User: The target is a DUF1488 domain-containing protein from the Rhizobium/Agrobacterium group.

Target sequence: MTVSFPNAARSYDETKQRIRFLGHDGMFEVKFFLNIEALGLDRPVRDLSEADYLKAFDAMRAKILKVAERLYKSRGGNAVNLESSDF

Starting nanobody, numbered sequentially along the chain: QVQLVESGGGLVQPRGSLRLSCAASGFISNIPLMSWYRQAPGKEREMVSTIWILDGDTNYSDSVKGRFTISRDNAKNTVYLHMNSLKPEDTAVYYCNAARLASSPWGQGTQVTVSS

Co-folded model of the target and the binder:
């Protein structure tokens, strides 16, 4: 059971305060969700934009994807949540 | 862990200048963004300036734009805030902050006082 991330697309869900990104296990799509608290942008919310969250994600992408892969291997399923405690 | 140490604060006359430093030490790899915040007595902590470490992209609050400049020295793991044309309204404790996965360390702060 392995996941790859050939598509670098990601999106910010303001309502749920998380970033969505996708991986693939062969033909199967796997959804990943990163709580924005894990980005370490501990500032008043009014000082942070969607662009800030996405830029921080992109800057730390390699490490985020490594943790996402590890969690997928241990949890399985078609949706995996990444929280601050997972880092 | 990352430790942030601010320095360079002090007492300065209006229209004067100061340079603040924020030195990062410890496990400092993968800090994508560093920022200066300030907090005046009785007010909320507010953003002053941010810098993206890899590409050097910067942002400033409207209250300091044109007077303050943030810069970085990646070889020294240090971020600077060059403050010019200082006003009494700039009096505050200035804090450095770093963005990291699962943490957002803050420095202890450095006092800037602009006399009238």
């Amino acid at each position: 059971m392995t996941v790859s991330f050939p598509n670098a697309a990601r999106s910010y869900d303001e309502t749920k305060q998380r970033i969505r990104f996708l991986g693939h296990d062969g033909m199967f799509e796997v959804k990943f969700f990163l709580n924005i608290e894990a980005l370490g942008l501990d500032r008043p919310v009014r000082d942070l934009s969607e662009a800030d969250y996405l830029k921080a994600f992109d800057a730390m992408r390699a490490k985020i994807l490594k943790v996402a892969e590890r969690l997928y291997k241990s949890r399985g399923g078609n949706a995996v949540n990444l929280e601050s405690s997972d880092f | 862990q990352v430790q942030l140490v601010e320095s360079g604060g002090g007492l300065v006359q209006p229209r004067g200048s100061l340079r603040l430093s924020c030195a990062a030490s410890g496990f400092i790899s993968n800090i994508p963004l560093m920022s200066w915040y300030r907090q005046a007595p009785g007010k909320e902590r507010e953003m002053v300036s941010t810098i993206w470490i890899l590409d050097g992209d910067t942002n400033y609050s409207d209250s300091v734009k044109g007077r303050f400049t943030i810069s970085r020295d990646n070889a020294k793991n240090t971020v600077y805030l060059h403050m010019n044309s200082l006003k009494p309204e700039d009096t505050a404790v200035y804090y450095c902050n770093a963005a990291r996965l699962a943490s957002s360390p803050w420095g202890q702060g450095t006092q800037v006082t602009v006399s009238s």

Model: Every structure here, and every gain, loss or tie in binding, is computed rather than measured.

User: Is D55Y/D57P favourable or unfavourable for binding?

Model: Strongly unfavourable, by prediction. In the starting binder, both CDR2 aspartates form salt bridges with the target's K55. Tyrosine and proline remove those negative charges, and the candidate has no reliable docked structure. Losing the charge pairing is a plausible cause, though proline may also distort the loop.

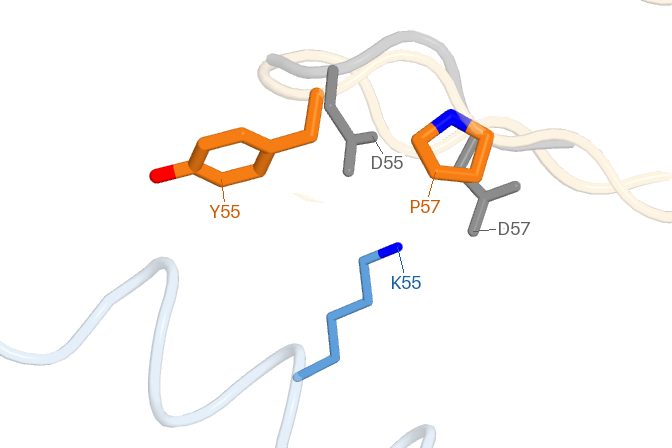
D55Y/D57P overlaid on the starting pose near K55, with old side chains gray, new ones orange and target residues blue. Dashes in these pictures mark polar contacts in a single prediction; the text counts only contacts that most of the models share.

User: I only have budget for candidates that improve binding. Does L33W/L101I qualify?

Model: It doesn't; predicted binding falls sharply. The binder's L33, in CDR1, only grazes target L41, while L101, in CDR3, nestles against the target's M60, K63, I64 and F87. The candidate cannot be placed with confidence, so the extra bulk at 33 and the altered branching at 101 both remain suspects.

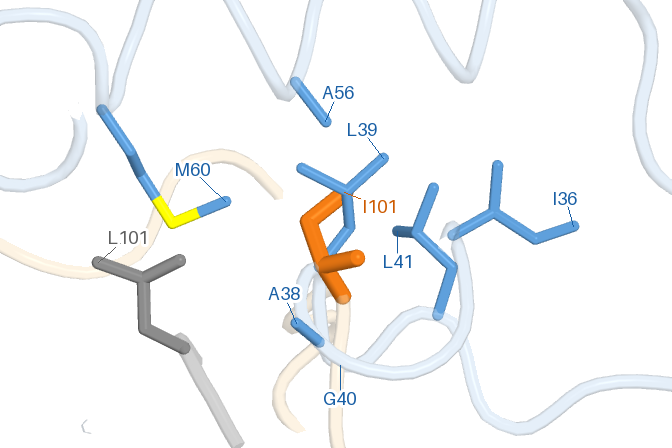
L101I overlaid on the starting pose near target L39, A56 and M60.

User: Explain what W52Y does to binding.

Model: It is predicted to impair binding severely. The binder's W52, in CDR2, lies against the target's helical residues D52, K55 and A56. With tyrosine, no dependable pose emerges. Both residues are aromatic, so I infer that this patch needs tryptophan's broader double ring.

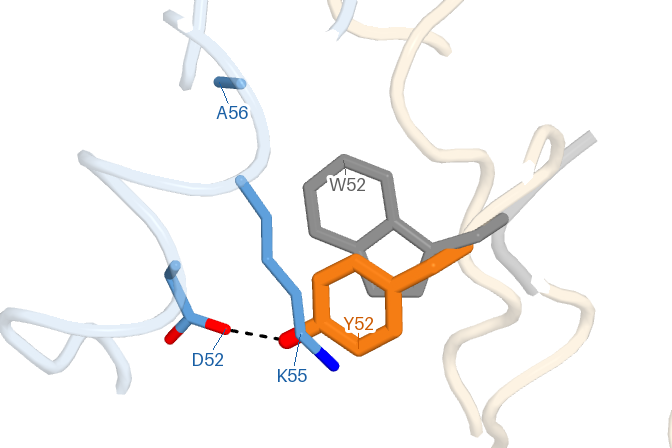
W52Y beside target D52, K55 and A56.

User: Is A102G favourable or unfavourable?

Model: Favourable, with a large predicted gain. The binder's A102 makes a backbone-to-backbone hydrogen bond with target A38 and touches target S84. Glycine gives up the S84 contact but keeps the bond, and neighbouring L101 now reaches target L39. Removing the methyl group may let CDR3 settle more comfortably. This candidate becomes the current lead.

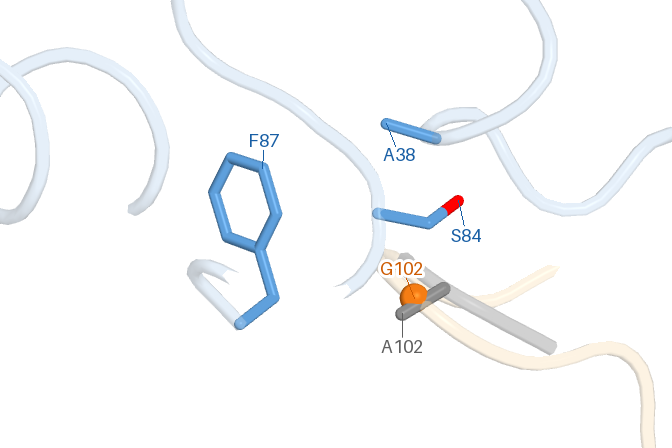
A102G with target A38, S84 and F87.

User: Does P32I/S103G earn a place in my budget?

Model: It does; predicted binding goes up. In CDR1, P32 rests on the target's A59 and M60, whereas isoleucine covers L39, A56 and M60, a nonpolar patch suited to its branched hydrocarbon. Position 103 touches the target only lightly either way. The binder's S29 and N30 gain hydrogen bonds to target K63, and A99 meets target G40, although L101 leaves target L39. The credit cannot be divided, and both substitutions join the current lead.

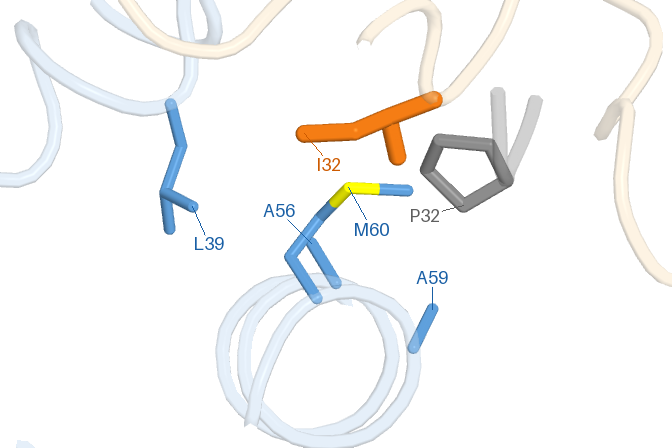
P32I among target L39, A56, A59 and M60.

User: What does N30K/L54N do to binding?

Model: It leaves predicted binding about the same. The binder's N30 hydrogen-bonds to target K63; lysine merely lies against it, and binder S29 loses its backbone bond there too. Asparagine at 54 loosens leucine's contact with target A59. These contacts appear dispensable, and the current lead stays.

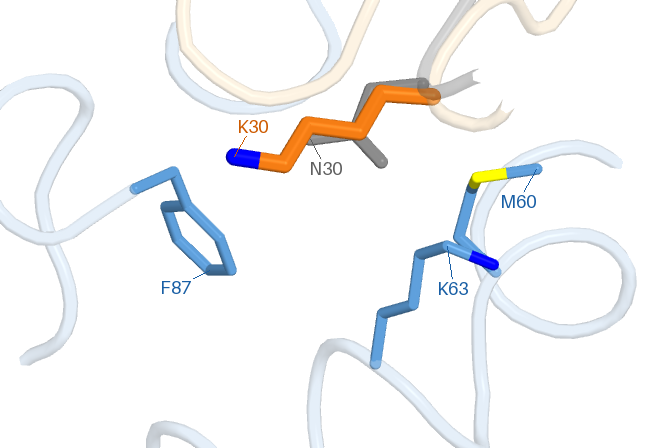
N30K near target M60, K63 and F87.

User: State whether L54A/A99R/R100A is favourable or unfavourable.

Model: Favourable in the model. The binder's A99 sits against the target's G40 and L41. Arginine keeps that packing and adds a hydrogen bond to the G40 backbone. R100 only skims this region, but A100 bonds to G40 backbone to backbone. Meanwhile, A54 draws back from target A59, and the binder's L33 and L101 stop packing on target L41 and I64, respectively. A firmer hold on the G40 loop may outweigh those losses, though no substitution is isolated. All three enter the current lead.

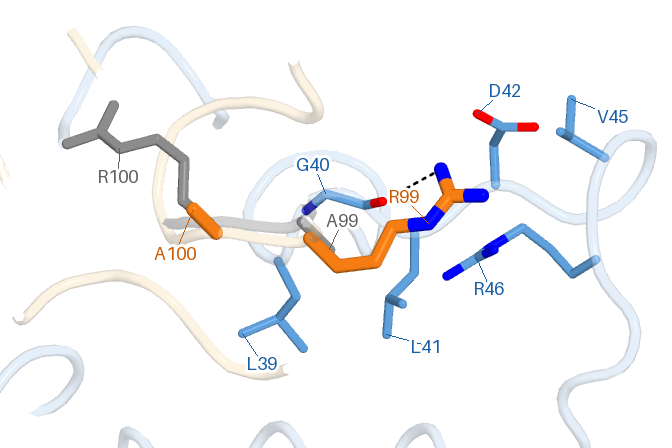
A99R/R100A beside target L39, G40, L41 and D42.

User: Would I32F/L101M/G102K qualify as an improvement?

Model: It wouldn't; computed binding drops steeply. F32 keeps isoleucine's partners, and M101 keeps leucine's while adding target L39. K102 retains the bond to target A38, and it both touches target F87 and bonds to its backbone. Binder Y37 also meets target V45, but R99 stops packing against the target's G40 and L41. The larger side chains may shift CDR3, although the contacts hardly explain so large a loss.

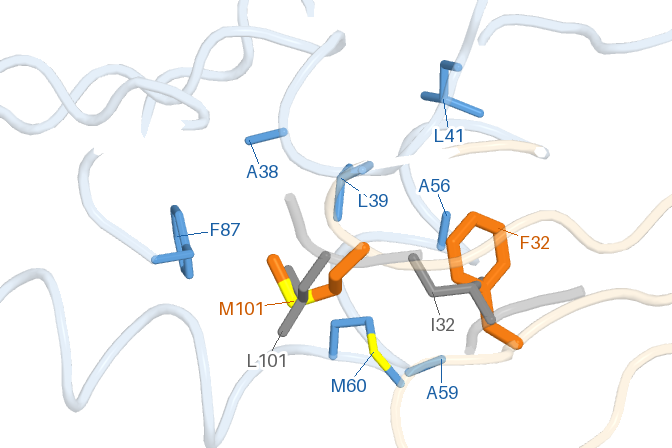
L101M and I32F near target L39, A56, M60 and F87.

User: Explain the effect of S29D.

Model: Predicted binding is essentially unchanged. The binder's S29 hydrogen-bonds to target K63 through both backbone and side chain, and aspartate keeps only the backbone bond. An acid near a lysine looks attractive, but no salt bridge appears. The current lead keeps serine.

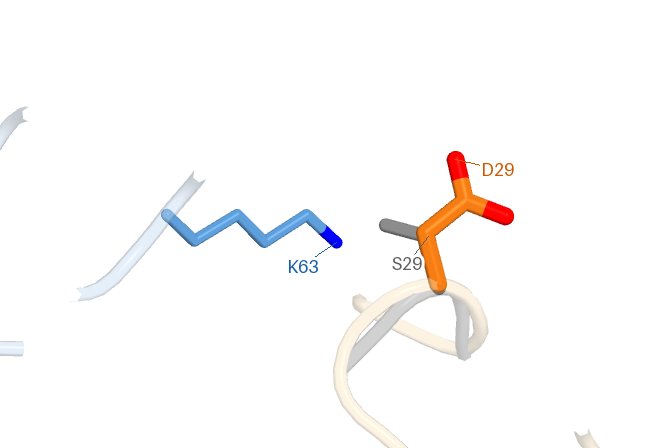
S29D next to target K63.

User: Is A100N/L101Y favourable or unfavourable?

Model: Heavily unfavourable, according to the prediction. In the current lead, A100 bonds to the backbone of target G40, and L101 fits against the target's M60, K63 and F87. The candidate yields no trustworthy pose. A large, hydroxyl-bearing ring may suit that mostly nonpolar site poorly, but the asparagine could contribute too.

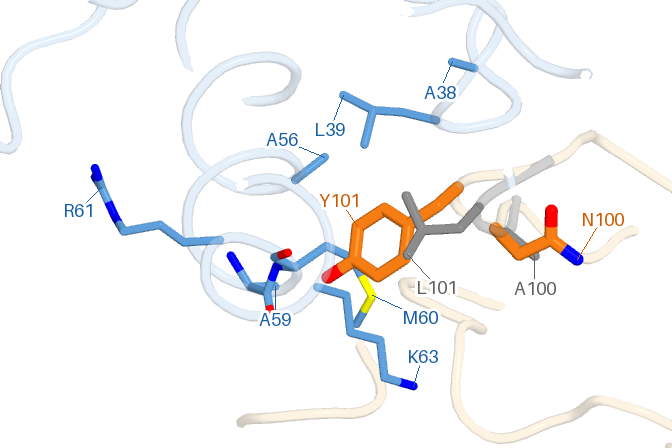
L101Y/A100N overlaid on the current lead's pose near target L39, M60 and K63.

User: Does L101P make the cut for my budget?

Model: It doesn't; predicted binding goes down. Proline keeps the target's M60 and F87 and gains L39, but loses K63, as does the side chain of binder S29. The binder's R99 and A100 both lose their hydrogen bonds to target G40, with R99 bonding to the L41 backbone instead. New contacts from binder Y37 and N97 to target P44 don't compensate. Proline's constrained backbone probably pulls CDR3 out of alignment.

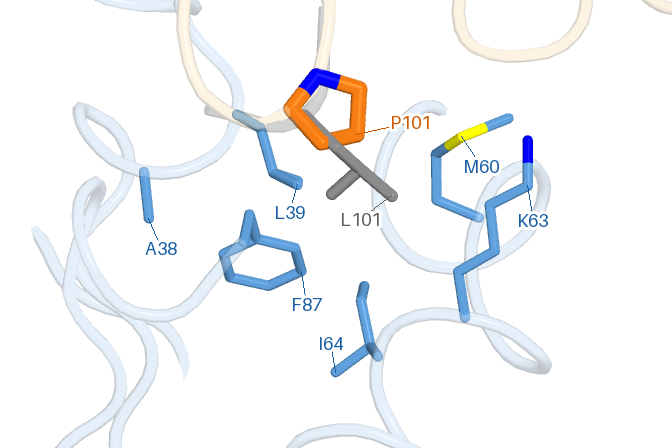
L101P among target L39, M60, K63 and F87.

User: What does A100I/L101F do to binding?

Model: It is expected to weaken binding greatly. I100 preserves the backbone bond to target G40, and F101 adds the target's L39 and I64 to leucine's partners. However, binder R99 trades target L41 for L48, and binder S104 comes away from G40. Extra bulk may fill one site at the expense of the neighbouring loop.

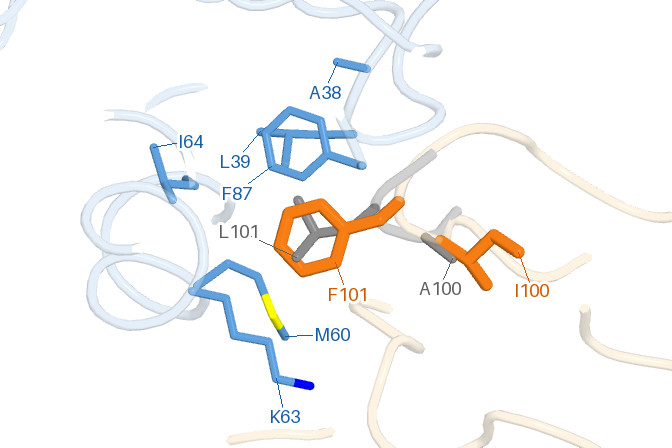
L101F/A100I near target L39, M60, I64 and F87.

User: Is A100T favourable or unfavourable?

Model: Neither; it looks neutral in the model. Threonine makes the same backbone bond to target G40 as alanine. That bond needs no particular side chain, which may be why a modest enlargement is tolerated without benefit. Alanine stays in the current lead.

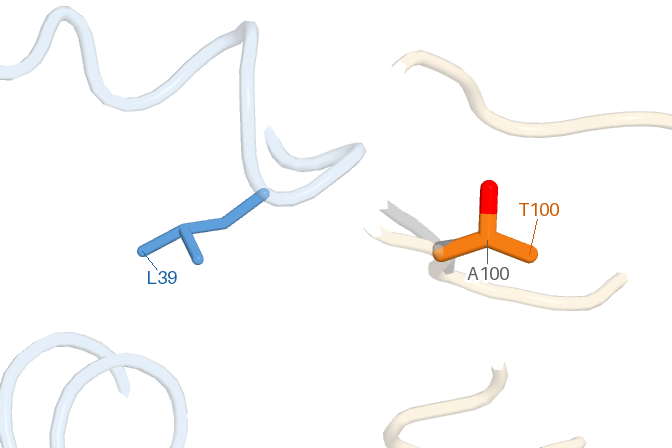
A100T beside target L39.

User: Does L33Y/D57R/G103A qualify for the budget?

Model: No; predicted binding is far lower. Y33 and A103, like the residues they replace, only brush the target. R57 gains a salt bridge with target D52, but puts a positive charge beside target K55, the former partner of D57. The binder's A100 and S104 also lose their hold on target G40. Repulsion and a displaced CDR3 could both contribute.

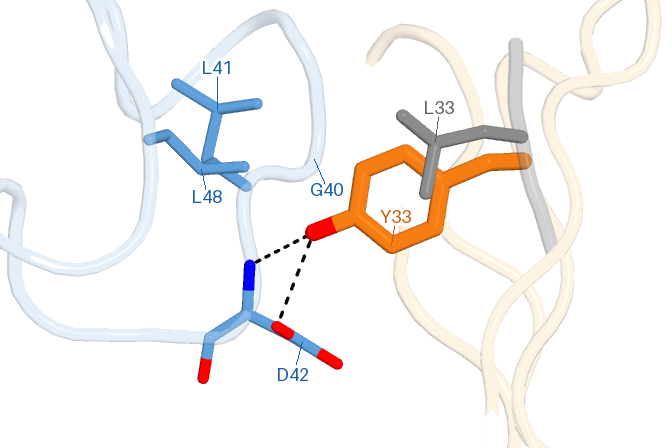
L33Y near target G40, L41 and L48.

User: Explain what W52Q/A54F/R99Q does.

Model: It greatly impairs modelled binding. Q52 replaces tryptophan's broad packing with a hydrogen bond to target K55, while F54 gains contact with target A59. Q99 still touches and bonds to target G40 but loses L41, and binder S104 leaves G40. Losing the tryptophan is a likely factor, given W52Y, though its share is unknown here.

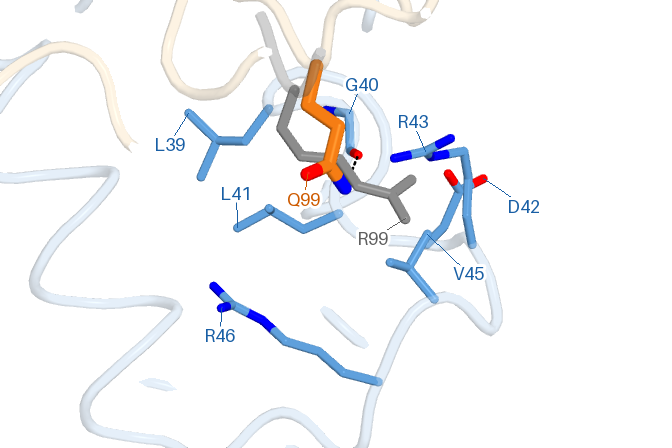
R99Q along target G40, L41 and D42.

User: Is L33F/A54L/L101I favourable or unfavourable?

Model: The prediction is unfavourable. F33 and L54 turn glancing contacts into packing, on target L41 and A59 respectively, and I101 keeps leucine's partners. Binder Y37 reaches target V45, and R99 bonds to the backbone of target R43. Yet R99 and S104 stop packing on target G40, and S29 loses its backbone bond to target K63. The added packing may come at the cost of the fit around G40.

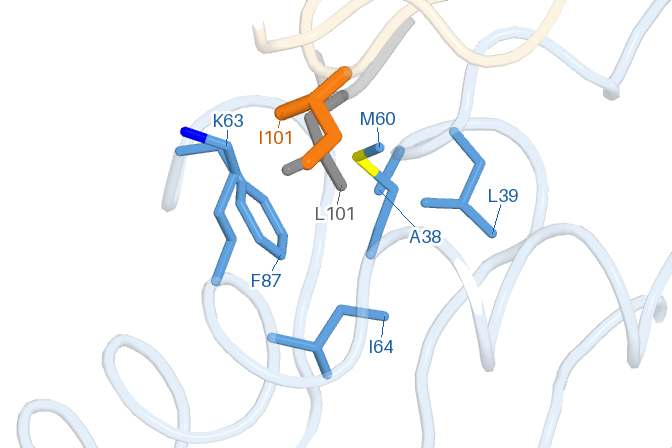
L101I among target M60, K63 and F87.

User: Is L33R/R99Y/G103P worth funding?

Model: It isn't; predicted binding drops a long way, and no credible pose is found. The candidate removes the arginine that bonds to target G40, puts a charge at 33 near target L48, and stiffens CDR3 at a glycine. Any of these could disturb the interface.

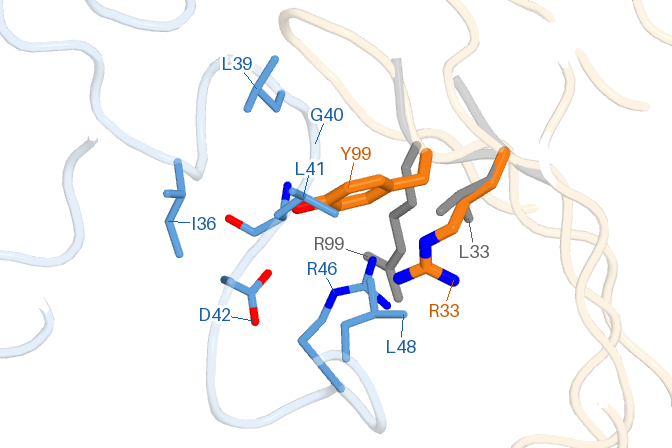
R99Y and L33R overlaid on the current lead's pose near target G40, L41 and L48.

User: What does R99Y do on its own?

Model: It badly impairs predicted binding. Tyrosine still lies against the target's G40 and L41, and adds L48, but loses the hydrogen bond to the G40 backbone. Arginine's flexible chain and hydrogen-donating tip seem to suit this loop better than a rigid ring. The bond may not be the whole story, since the earlier Q99 candidate keeps it and still fares poorly, albeit with other substitutions.

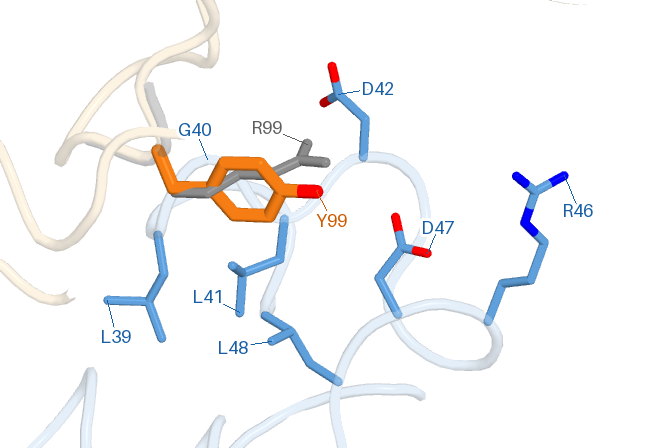
R99Y beside target G40, L41 and L48.

User: State whether L33I/D55P/L101V is favourable or unfavourable.

Model: Very unfavourable, as computed. Position 33 remains a marginal contact. P55 loses aspartate's salt bridge with target K55, and the shorter V101 keeps the target's M60 and F87 but no longer reaches K63. Binder Y37 and R99 gain contacts with target V45 and L48, respectively, which apparently cannot offset those losses.

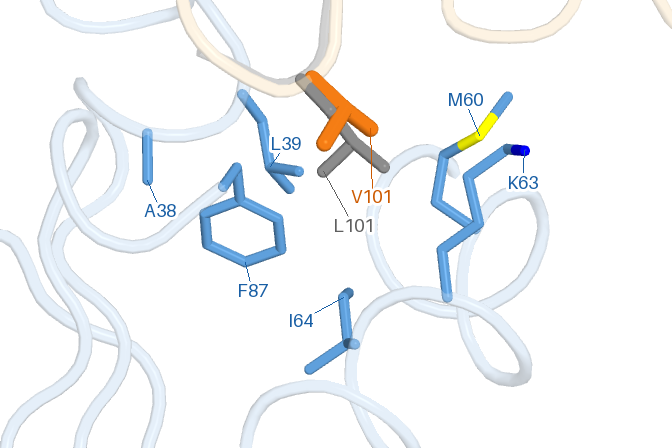
L101V among target M60, K63 and F87.

User: Which design comes out best overall?

Model: The current lead, which carries P32I/L54A/A99R/R100A/A102G/S103G. It has a confidently modelled interface and is predicted to bind far better than the starting nanobody.

Final sequence: QVQLVESGGGLVQPRGSLRLSCAASGFISNIILMSWYRQAPGKEREMVSTIWIADGDTNYSDSVKGRFTISRDNAKNTVYLHMNSLKPEDTAVYYCNARALGGSPWGQGTQVTVSS

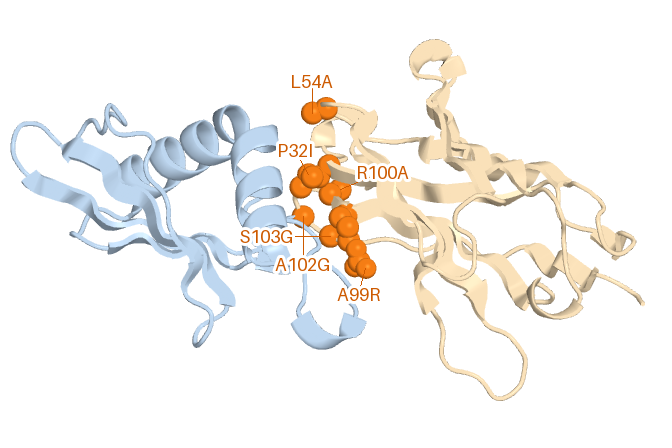
The final complex, with the target pale blue, the binder pale orange and side chains that differ from the start as orange spheres.

User: What does this target want from a binder?

Model: On the target's helical face, the predictions favour tryptophan at binder position 52, with aspartates at 55 and 57 pairing with target K55. They favour medium-sized nonpolar side chains nearby: I32 against the target's L39, A56 and M60, and L101 against its M60, K63 and F87.

Along the target's A38 to L41 stretch, they favour a CDR3 that hydrogen-bonds to the backbone. That means arginine at 99, a small residue such as alanine or threonine at 100, and glycine at 102, with G103 alongside and S104 resting on target G40. The binder's positions 29, 30 and 54 look more forgiving.

The predictions argue against tyrosine at 52 or 99 and proline at 101. Every candidate that removes an aspartate facing target K55, replaces L33 or puts another residue at 101 also fares worse, though most of that evidence comes from combined substitutions. Added packing tends not to pay when it loosens the binder's hold on the target's G40 loop.